# A nanobody against a Paenibacillus thermonuclease family protein

This site poses a problem of mixed chemistry. Acidic and basic side chains lie close to nonpolar patches on the same face, so a binder must cover greasy surface without burying a charge that has no partner.

The target is a thermonuclease family protein from Paenibacillus, possibly a single domain of it: MRLILIDTPEMSPEEPFGPEASTFTRKLLQGKQVTLEFDQSERDRYGRLLAYAYIGEEMVNELLLEKGLARVAVFPPDVKYEERFRDVERKARAAGIGIWSLE

The starting nanobody is: EVQLQASGGGLVQPGGSLRLSCAASGITVSERDMSWYRQAPGKQREVVATIFPSGITFYQDSVEGRFTISRDMAKNTVYLQMNSLKPEDTAVYFCNAEDRYDPAIEYWGQGTQVTVSS

Predicted starting complex, target first:
């Protein structure tokens, strides 16, 4: 599964905050029921599901942006929440958190 | 030898506050993923909060907004400030230190009991 409109730091080769993004996501999802919302595309060219992921009412895609553990990455036509996600990213960047502490 | 010594538990009324402390030796709290876990009777141990070396925090949904994890580098101590306590927060709370890359490399402290009861 790939989360729509975001890009998280890599673990291999390691980018800054790669370990944090990985562990944060593991702890967030562990033992939880995950609900998926699709945009225009259901799968990418590698057959991976393209989704907005939820735990209850919390959107994982957006939470990772809020914590500075992801950047917005736009790939049309899957752009349903682009403006919302750019606003969340802008706030995290202004606060200098996560990825944005390195600027 | 790594030691994690948790303290600060007690009996409080609903709506009350407690601060837990985890004094560490043998490791540096700023170099590990430091967490509080809790285990209520008959339930599995669950993560409550984590503070990463970078200062980024994770909170379990049920405690977000009420609990705050923090650390004091000079004292090599991690804290859990628990506000607006509810009966469902009743549990034994444990301090945990996890290697940044390998979660199998971890250390546990002794538990401290938190009881929220009218």

Numbering is sequential along each chain, not by an antibody scheme. All structures and binding outcomes here are computational estimates, and none has been measured.

At the start, the binder's CDR2 loop lays Phe52, Ile56 and Phe58 on a stretch that includes target Phe17, Phe24 and Leu69. In CDR3, Glu98 pairs with target Arg26, Arg100 pairs with target Glu20, and Tyr101 hydrogen-bonds to target Glu14. Each variant is built on the running best and compared with it, and replacements always refer to the binder.

## The CDR2 and CDR3 loops

Ser54Thr + Ile56Phe + Arg100Pro + Tyr101Phe underperforms the starting design in silico. Thr54 keeps the hydrogen bond to target Glu20, and the larger Phe56 extends its packing to target Glu20 and Gly98. However, Pro100 cannot make arginine's salt bridge to Glu20, and Phe101 lacks the hydroxyl for bonding to Glu14. These polar losses may outweigh the added packing.

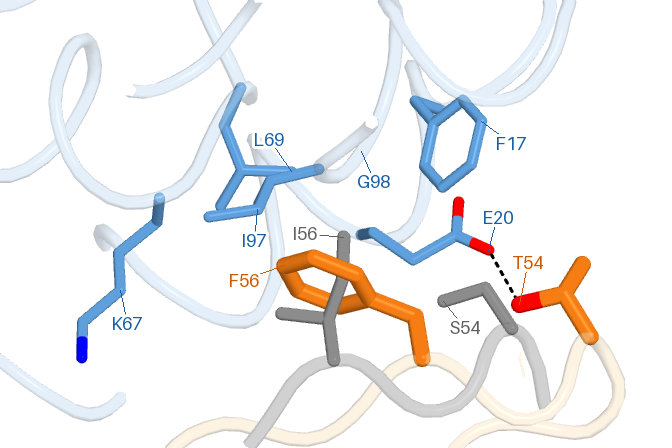
Ile56Phe and Ser54Thr near target Phe17, Glu20 and Leu69, with old side chains gray, new ones orange and target residues blue. Each close-up shows one of several predicted models, with close polar atoms joined by dashes; the text goes by what most predictions agree on, which may be fewer bonds.

Glu98Asp + Arg100Pro is predicted to be strongly deleterious, and the model cannot place the binder reliably. Both original CDR3 residues form salt bridges, to target Arg26 and Glu20 respectively. Aspartate keeps its charge, whereas proline removes one and constrains the backbone, making it the likelier culprit.

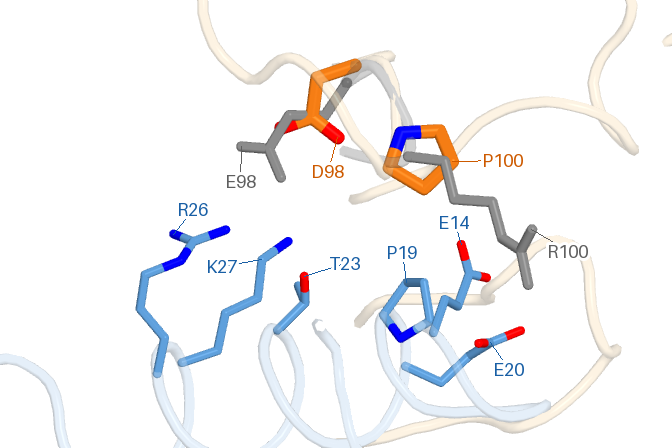
Arg100Pro and Glu98Asp, overlaid on the earlier pose, near target Glu20, Arg26 and Lys27.

Thr57Trp + Pro103Asn also underperforms by a wide margin in silico. CDR2's Thr57 only grazes target Phe24 and Lys67, and tryptophan finds no lasting contact. In CDR3, Asn103 rests against target Arg26 as proline did. Binder Glu98 gains a salt bridge to target Lys27, while Phe52 and Phe58 lose packing on target Phe24 and Leu28 respectively. These modest shifts do not explain so large a drop.

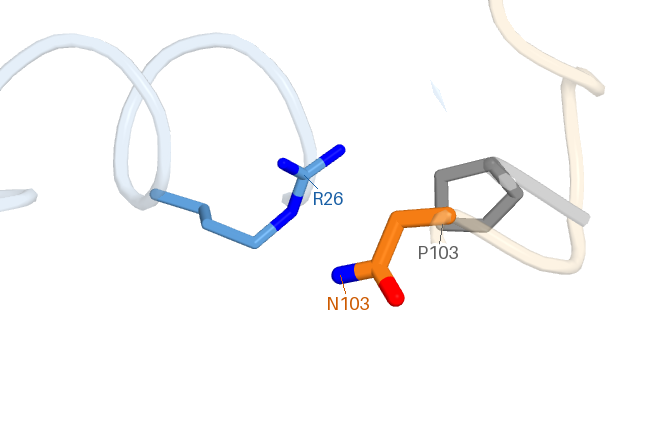
Pro103Asn beside target Arg26.

For Asp33Gly + Phe52Tyr + Tyr101His + Pro103Val, the predicted effect is severely deleterious, with no dependable binding geometry. CDR1's Asp33 only brushes target Thr23, but Phe52 covers target Glu20, Thr23 and Phe24, where an added hydroxyl might be hard to accommodate. The contacts of Tyr101 with target Glu14 and Pro103 with target Arg26 are also at stake, so the cause remains open.

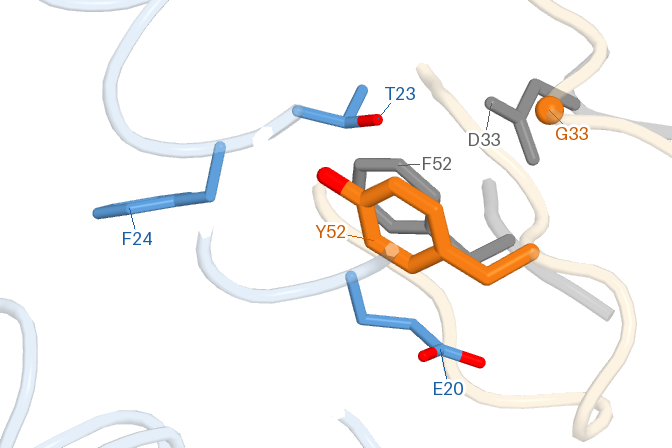
Phe52Tyr and Asp33Gly near target Glu20, Thr23 and Phe24.

## The nonpolar patch and the basic pair

Ile56Tyr + Phe58Val outperforms the starting design in silico and becomes the running best. Tyr56 keeps isoleucine's contacts with target Phe17 and Leu69, adds Glu20 and Gly98, and hydrogen-bonds to the backbone of target Lys67. The smaller Val58 stays on target Phe24, trading Lys27 and Leu28 for Lys67.

New hydrogen bonds also join binder Asp33 to target Thr23, binder Gln44 to the target Gly31 backbone, and the binder Tyr59 backbone to target Lys67. Moving bulk from position 58 to 56 may let the whole face settle better, although Phe52 loses its packing on Phe24.

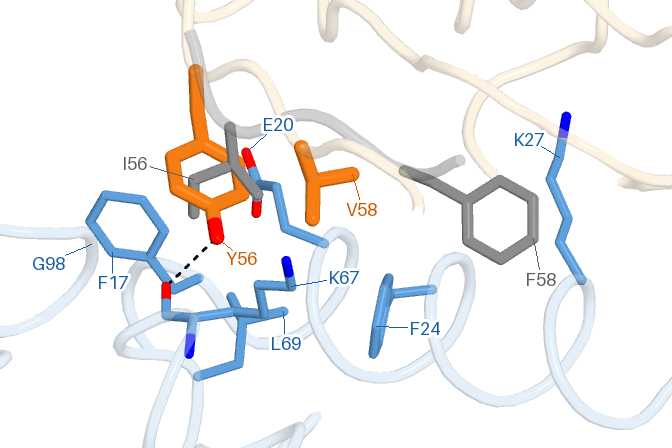
Ile56Tyr and Phe58Val among target Phe17, Phe24, Lys67 and Leu69.

Glu98Asp + Ala104Ser is predicted to be beneficial, and both replacements carry forward. Binder Glu98 by now pairs with target Arg26 and Lys27, and the shorter aspartate keeps both bridges. Position 104 in CDR3 makes no persistent contact either way. Packing appears at target Thr23, Lys27 and Lys32 while some CDR2 packing recedes, suggesting a small adjustment in fit. Aspartate is evidently acceptable here, which strengthens the earlier suspicion of Pro100.

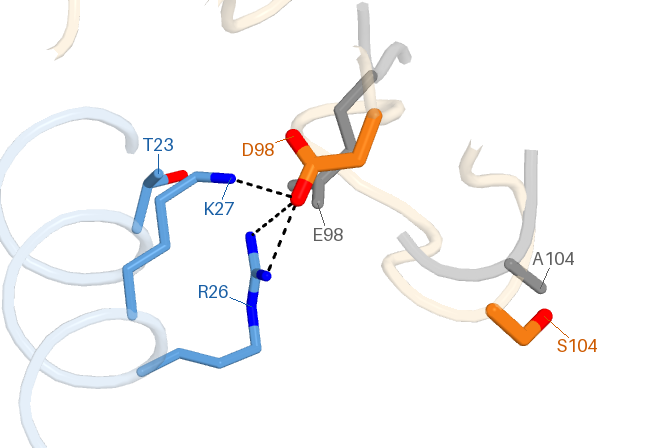
Glu98Asp and Ala104Ser, with target Thr23, Arg26 and Lys27.

## Around target Thr23 and Glu14

Asp33Asn + Phe52Tyr + Asp99Asn + Tyr101Phe falls far below the running best in silico, yielding no trustworthy complex. Asparagine could in principle preserve Asp33's hydrogen bond to target Thr23, and CDR3's Asp99 has only glancing contact with target Arg26. More plausible causes are the extra hydroxyl at binder position 52 and the missing one at 101, which had bonded to target Glu14.

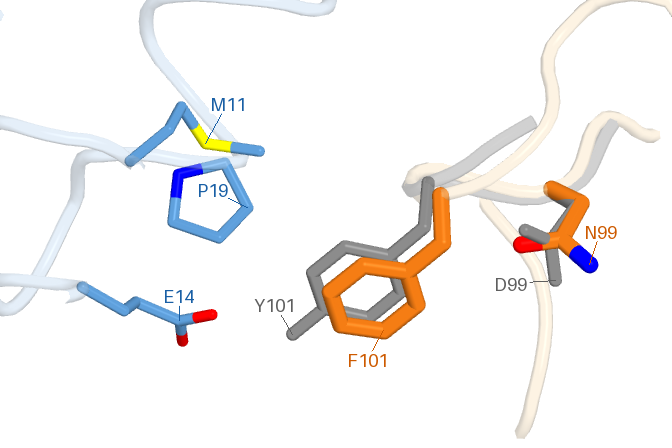
Tyr101Phe and Asp99Asn, overlaid on the earlier pose, with target Met11, Glu14 and Pro19.

A strongly deleterious effect is predicted for Asp33His + Asn96Asp, and the binder's placement becomes uncertain. Histidine puts a bulkier ring where Asp33 bonds to target Thr23. CDR3's Asn96 hydrogen-bonds to target Lys27, so aspartate looks attractive, but that lysine already pairs with binder Asp98. Crowding or excess negative charge could be responsible.

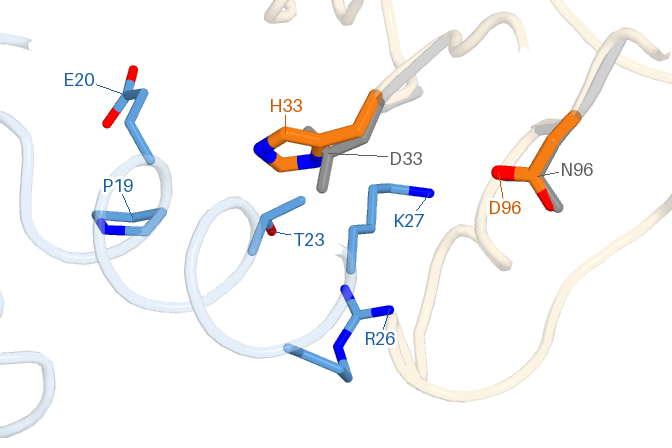
Asp33His and Asn96Asp, overlaid on the earlier pose, near target Thr23, Arg26 and Lys27.

Phe52Gly + Tyr101Phe underperforms heavily in silico, again without a credible docked structure. Glycine removes the entire side chain that covers target Glu20 and Thr23, and phenylalanine removes the hydrogen-bond donor for target Glu14. Either loss could matter.

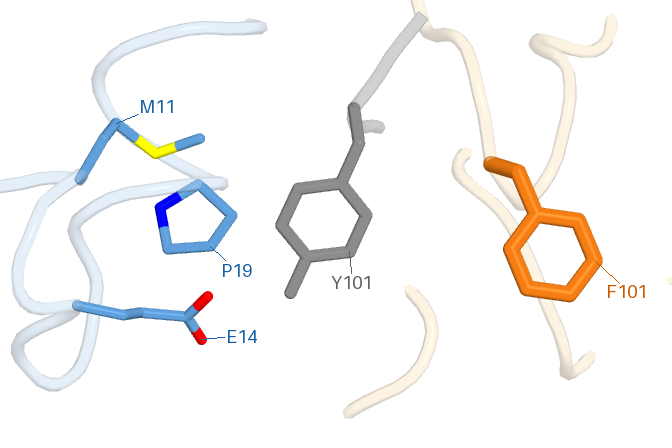
Tyr101Phe, overlaid on the earlier pose, near target Met11, Glu14 and Pro19.

With Asp33Asn + Tyr56Phe + Thr57Ile + Tyr101Arg, the prediction is beneficial, and this variant becomes the running best. Arg101 exchanges tyrosine's packing and hydrogen bond for a salt bridge to target Glu14 and a hydrogen bond to the target Met11 backbone. Binder Arg100 switches from target Glu20 to Glu14, giving that acid two positive partners.

Phe56 gives up tyrosine's hydrogen bonds to the target backbone but packs against target Phe17, Glu20, Leu69 and Gly98, suggesting that the ring matters more than the hydroxyl. Asn33 still bonds to target Thr23, and Ile57 makes no lasting contact. The new charge pairing is an appealing explanation, but no replacement is isolated.

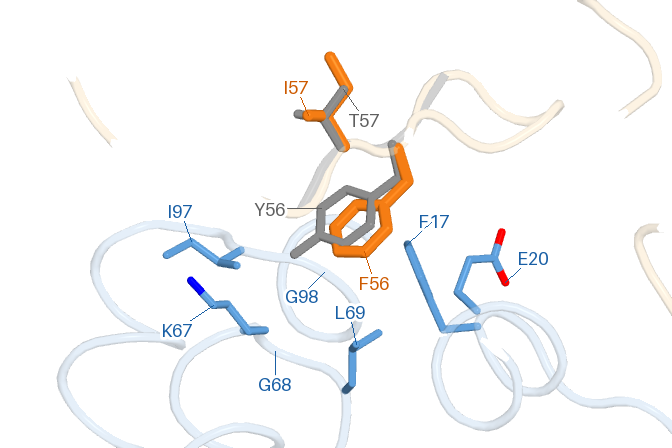
Tyr56Phe and Thr57Ile near target Phe17, Glu20, Leu69 and Gly98.

## The CDR2 rings and the charged contacts

Phe56His + Asp98Arg is predicted to be highly deleterious. The binder docks differently, with His56 on target Phe38 and Arg98 on target Pro77. In the previous arrangement, arginine would face the positive target Arg26 and Lys27, so repulsion is a likely cause. The more polar histidine may also suit the Phe17 and Leu69 patch poorly.

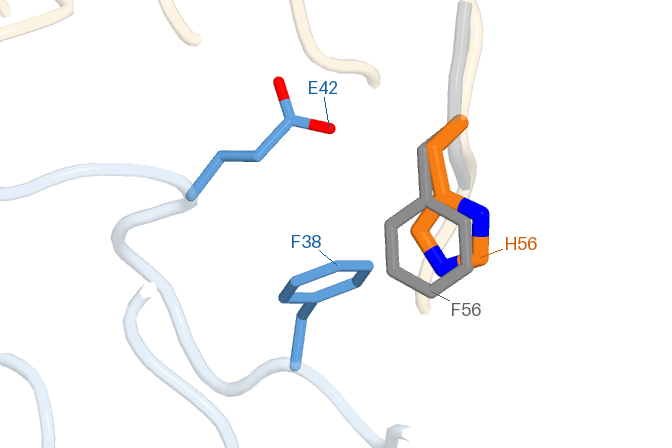
Phe56His near target Phe38 and Glu42, with the earlier binder overlaid on the new pose.

In silico, Phe52Leu + Ser54Pro + Val58Ser + Asp98Glu underperforms substantially. Leu52 still covers target Glu20 and Thr23, and Glu98 keeps both salt bridges. Pro54 packs on target Phe17 and Glu20 but loses serine's hydrogen bond, while Ser58 loses contact with target Lys67. In the binder's framework, Tyr37 stops packing on target Lys27, and Gln44 leaves target Gly31 and Lys32. The cost may be spread across the interface.

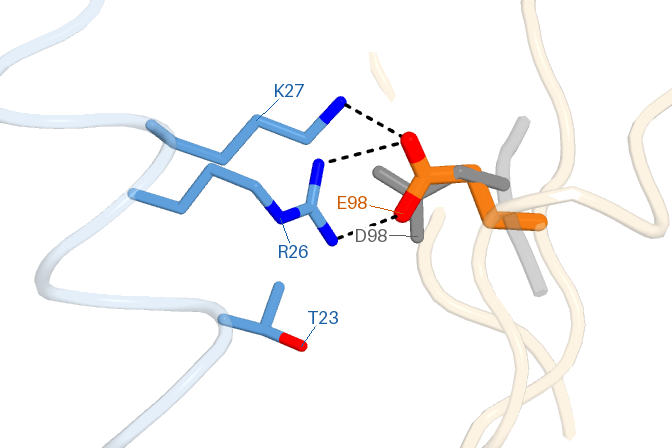
Asp98Glu near target Thr23, Arg26 and Lys27.

Ser35Leu + Phe52Leu + Arg100His + Arg101Gly is expected to be severely deleterious, and no convincing complex emerges. Both arginines that pair with target Glu14 are gone, and histidine, being mostly uncharged, is a poor substitute. The ring at position 52 is also lost, and leucine adds bulk in CDR1 where Ser35 just reaches target Lys27.

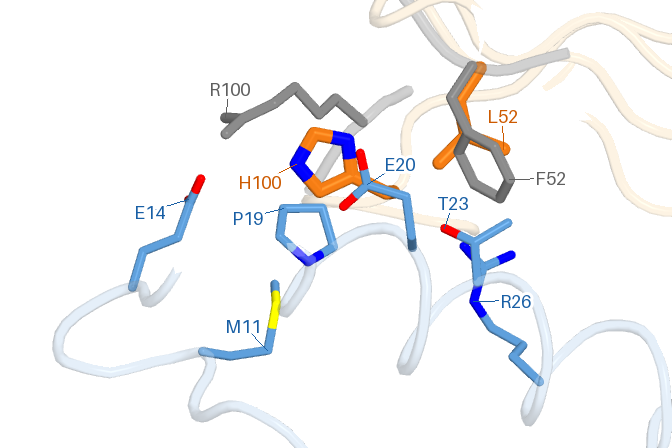
Arg100His and Phe52Leu near target Glu14, Glu20 and Thr23.

Phe56Ile + Arg100Pro + Arg101Tyr + Ser104Ala underperforms the running best greatly in silico. Of the four target residues that Phe56 covers, Ile56 reaches only Phe17. Pro100 scarcely meets the target, and although Tyr101 packs and hydrogen-bonds at target Glu14, neither salt bridge survives. Position 104 remains out of steady contact. Thinner packing and lost charge pairing probably both contribute.

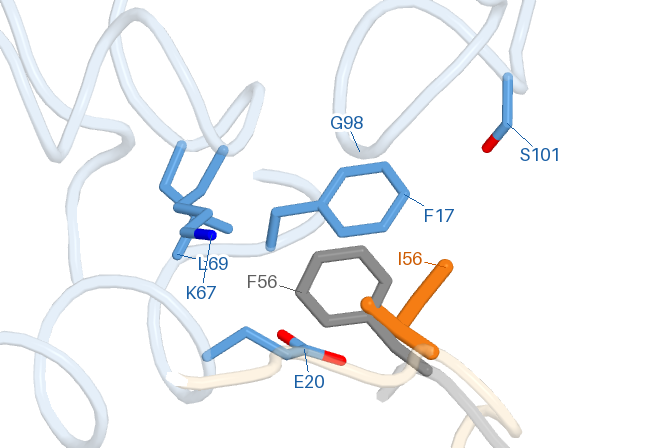
Phe56Ile near target Phe17, Glu20, Leu69 and Gly98.

The prediction for Phe52Arg + Asn96Gln is strongly deleterious, with the binder's position unresolved. Arginine might seem a good partner for target Glu20, but it replaces a rigid packing surface with a flexible, charged chain. The longer glutamine may also misplace the amide that bonds to target Lys27.

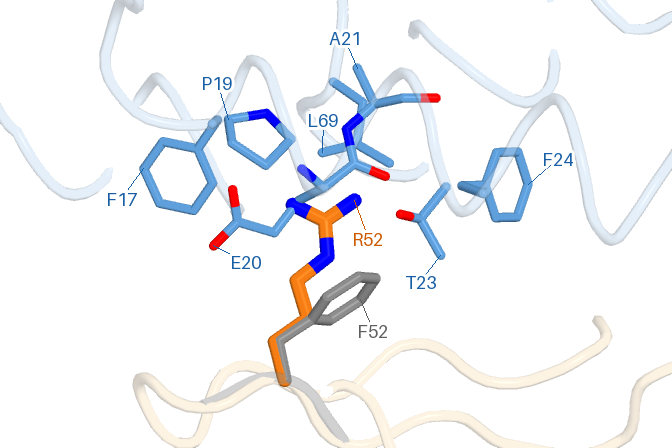
Phe52Arg, overlaid on the earlier pose, near target Glu20, Thr23 and Phe24.

Phe52Leu + Tyr59Lys underperforms by a large margin in silico. Leu52 retains the contacts with target Glu20 and Thr23, but CDR2's Lys59 loses the backbone hydrogen bond to target Lys67, possibly through repulsion between the lysines. As in the earlier Leu52 variant that kept a defined pose, binder Tyr37 shifts from target Lys27 to Gln30, and binder Gln44 detaches. This recurrence suggests that Phe52 helps set the orientation of the whole binder.

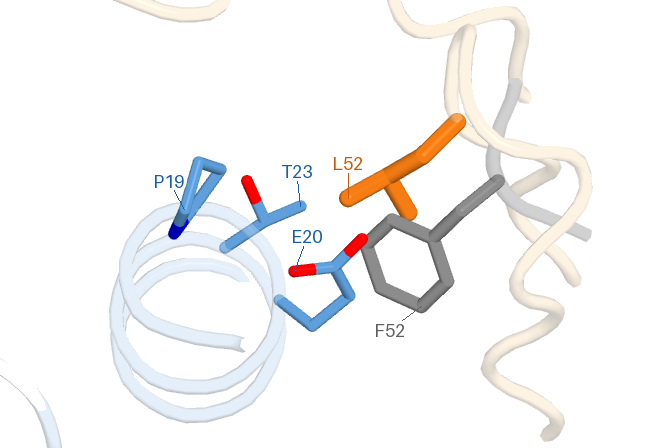
Phe52Leu near target Pro19, Glu20 and Thr23.

## The whole interface

The overall best design carries Asp33Asn + Ile56Phe + Thr57Ile + Phe58Val + Glu98Asp + Tyr101Arg + Ala104Ser relative to the start. It far outperforms the starting nanobody in silico, and its interface is modelled with confidence.

Its sequence is: EVQLQASGGGLVQPGGSLRLSCAASGITVSERNMSWYRQAPGKQREVVATIFPSGFIVYQDSVEGRFTISRDMAKNTVYLQMNSLKPEDTAVYFCNADDRRDPSIEYWGQGTQVTVSS

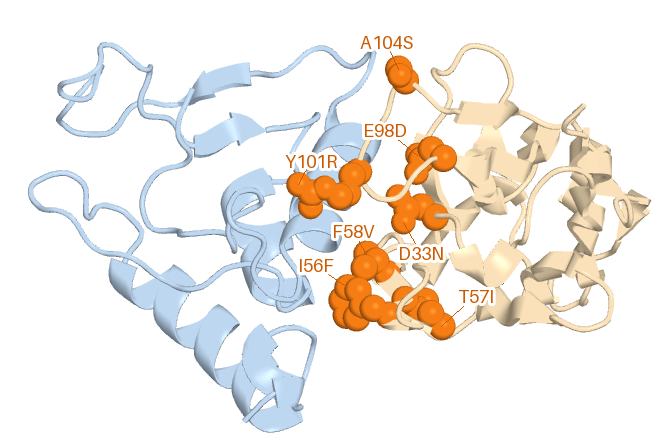
The final complex, with the target pale blue, the binder pale orange and side chains that differ from the start as orange spheres.

The predictions favor a nonpolar CDR2 surface supported by matched charges in CDR3, though every variant combines replacements, so individual preferences are inferences. Binder position 52 appears to want phenylalanine over target Glu20 and Thr23. Position 56 suits phenylalanine or tyrosine against target Phe17 and Leu69, alongside a compact valine at 58 on target Phe24.

In CDR3, the predictions favor an acid at 98, with aspartate in the best design, facing target Arg26 and Lys27, and arginines at 100 and 101 facing target Glu14. Small polar side chains complete the binder's side of the interface: Asn33 for target Thr23, Ser54 for target Glu20 and Asn96 for target Lys27.

The replacements to avoid, on these predictions, are a positive charge at binder position 98, proline at 100, a side chain at 101 that cannot hydrogen-bond to target Glu14, and changes to Phe52, where every variant carrying tyrosine, leucine, glycine or arginine fares far worse.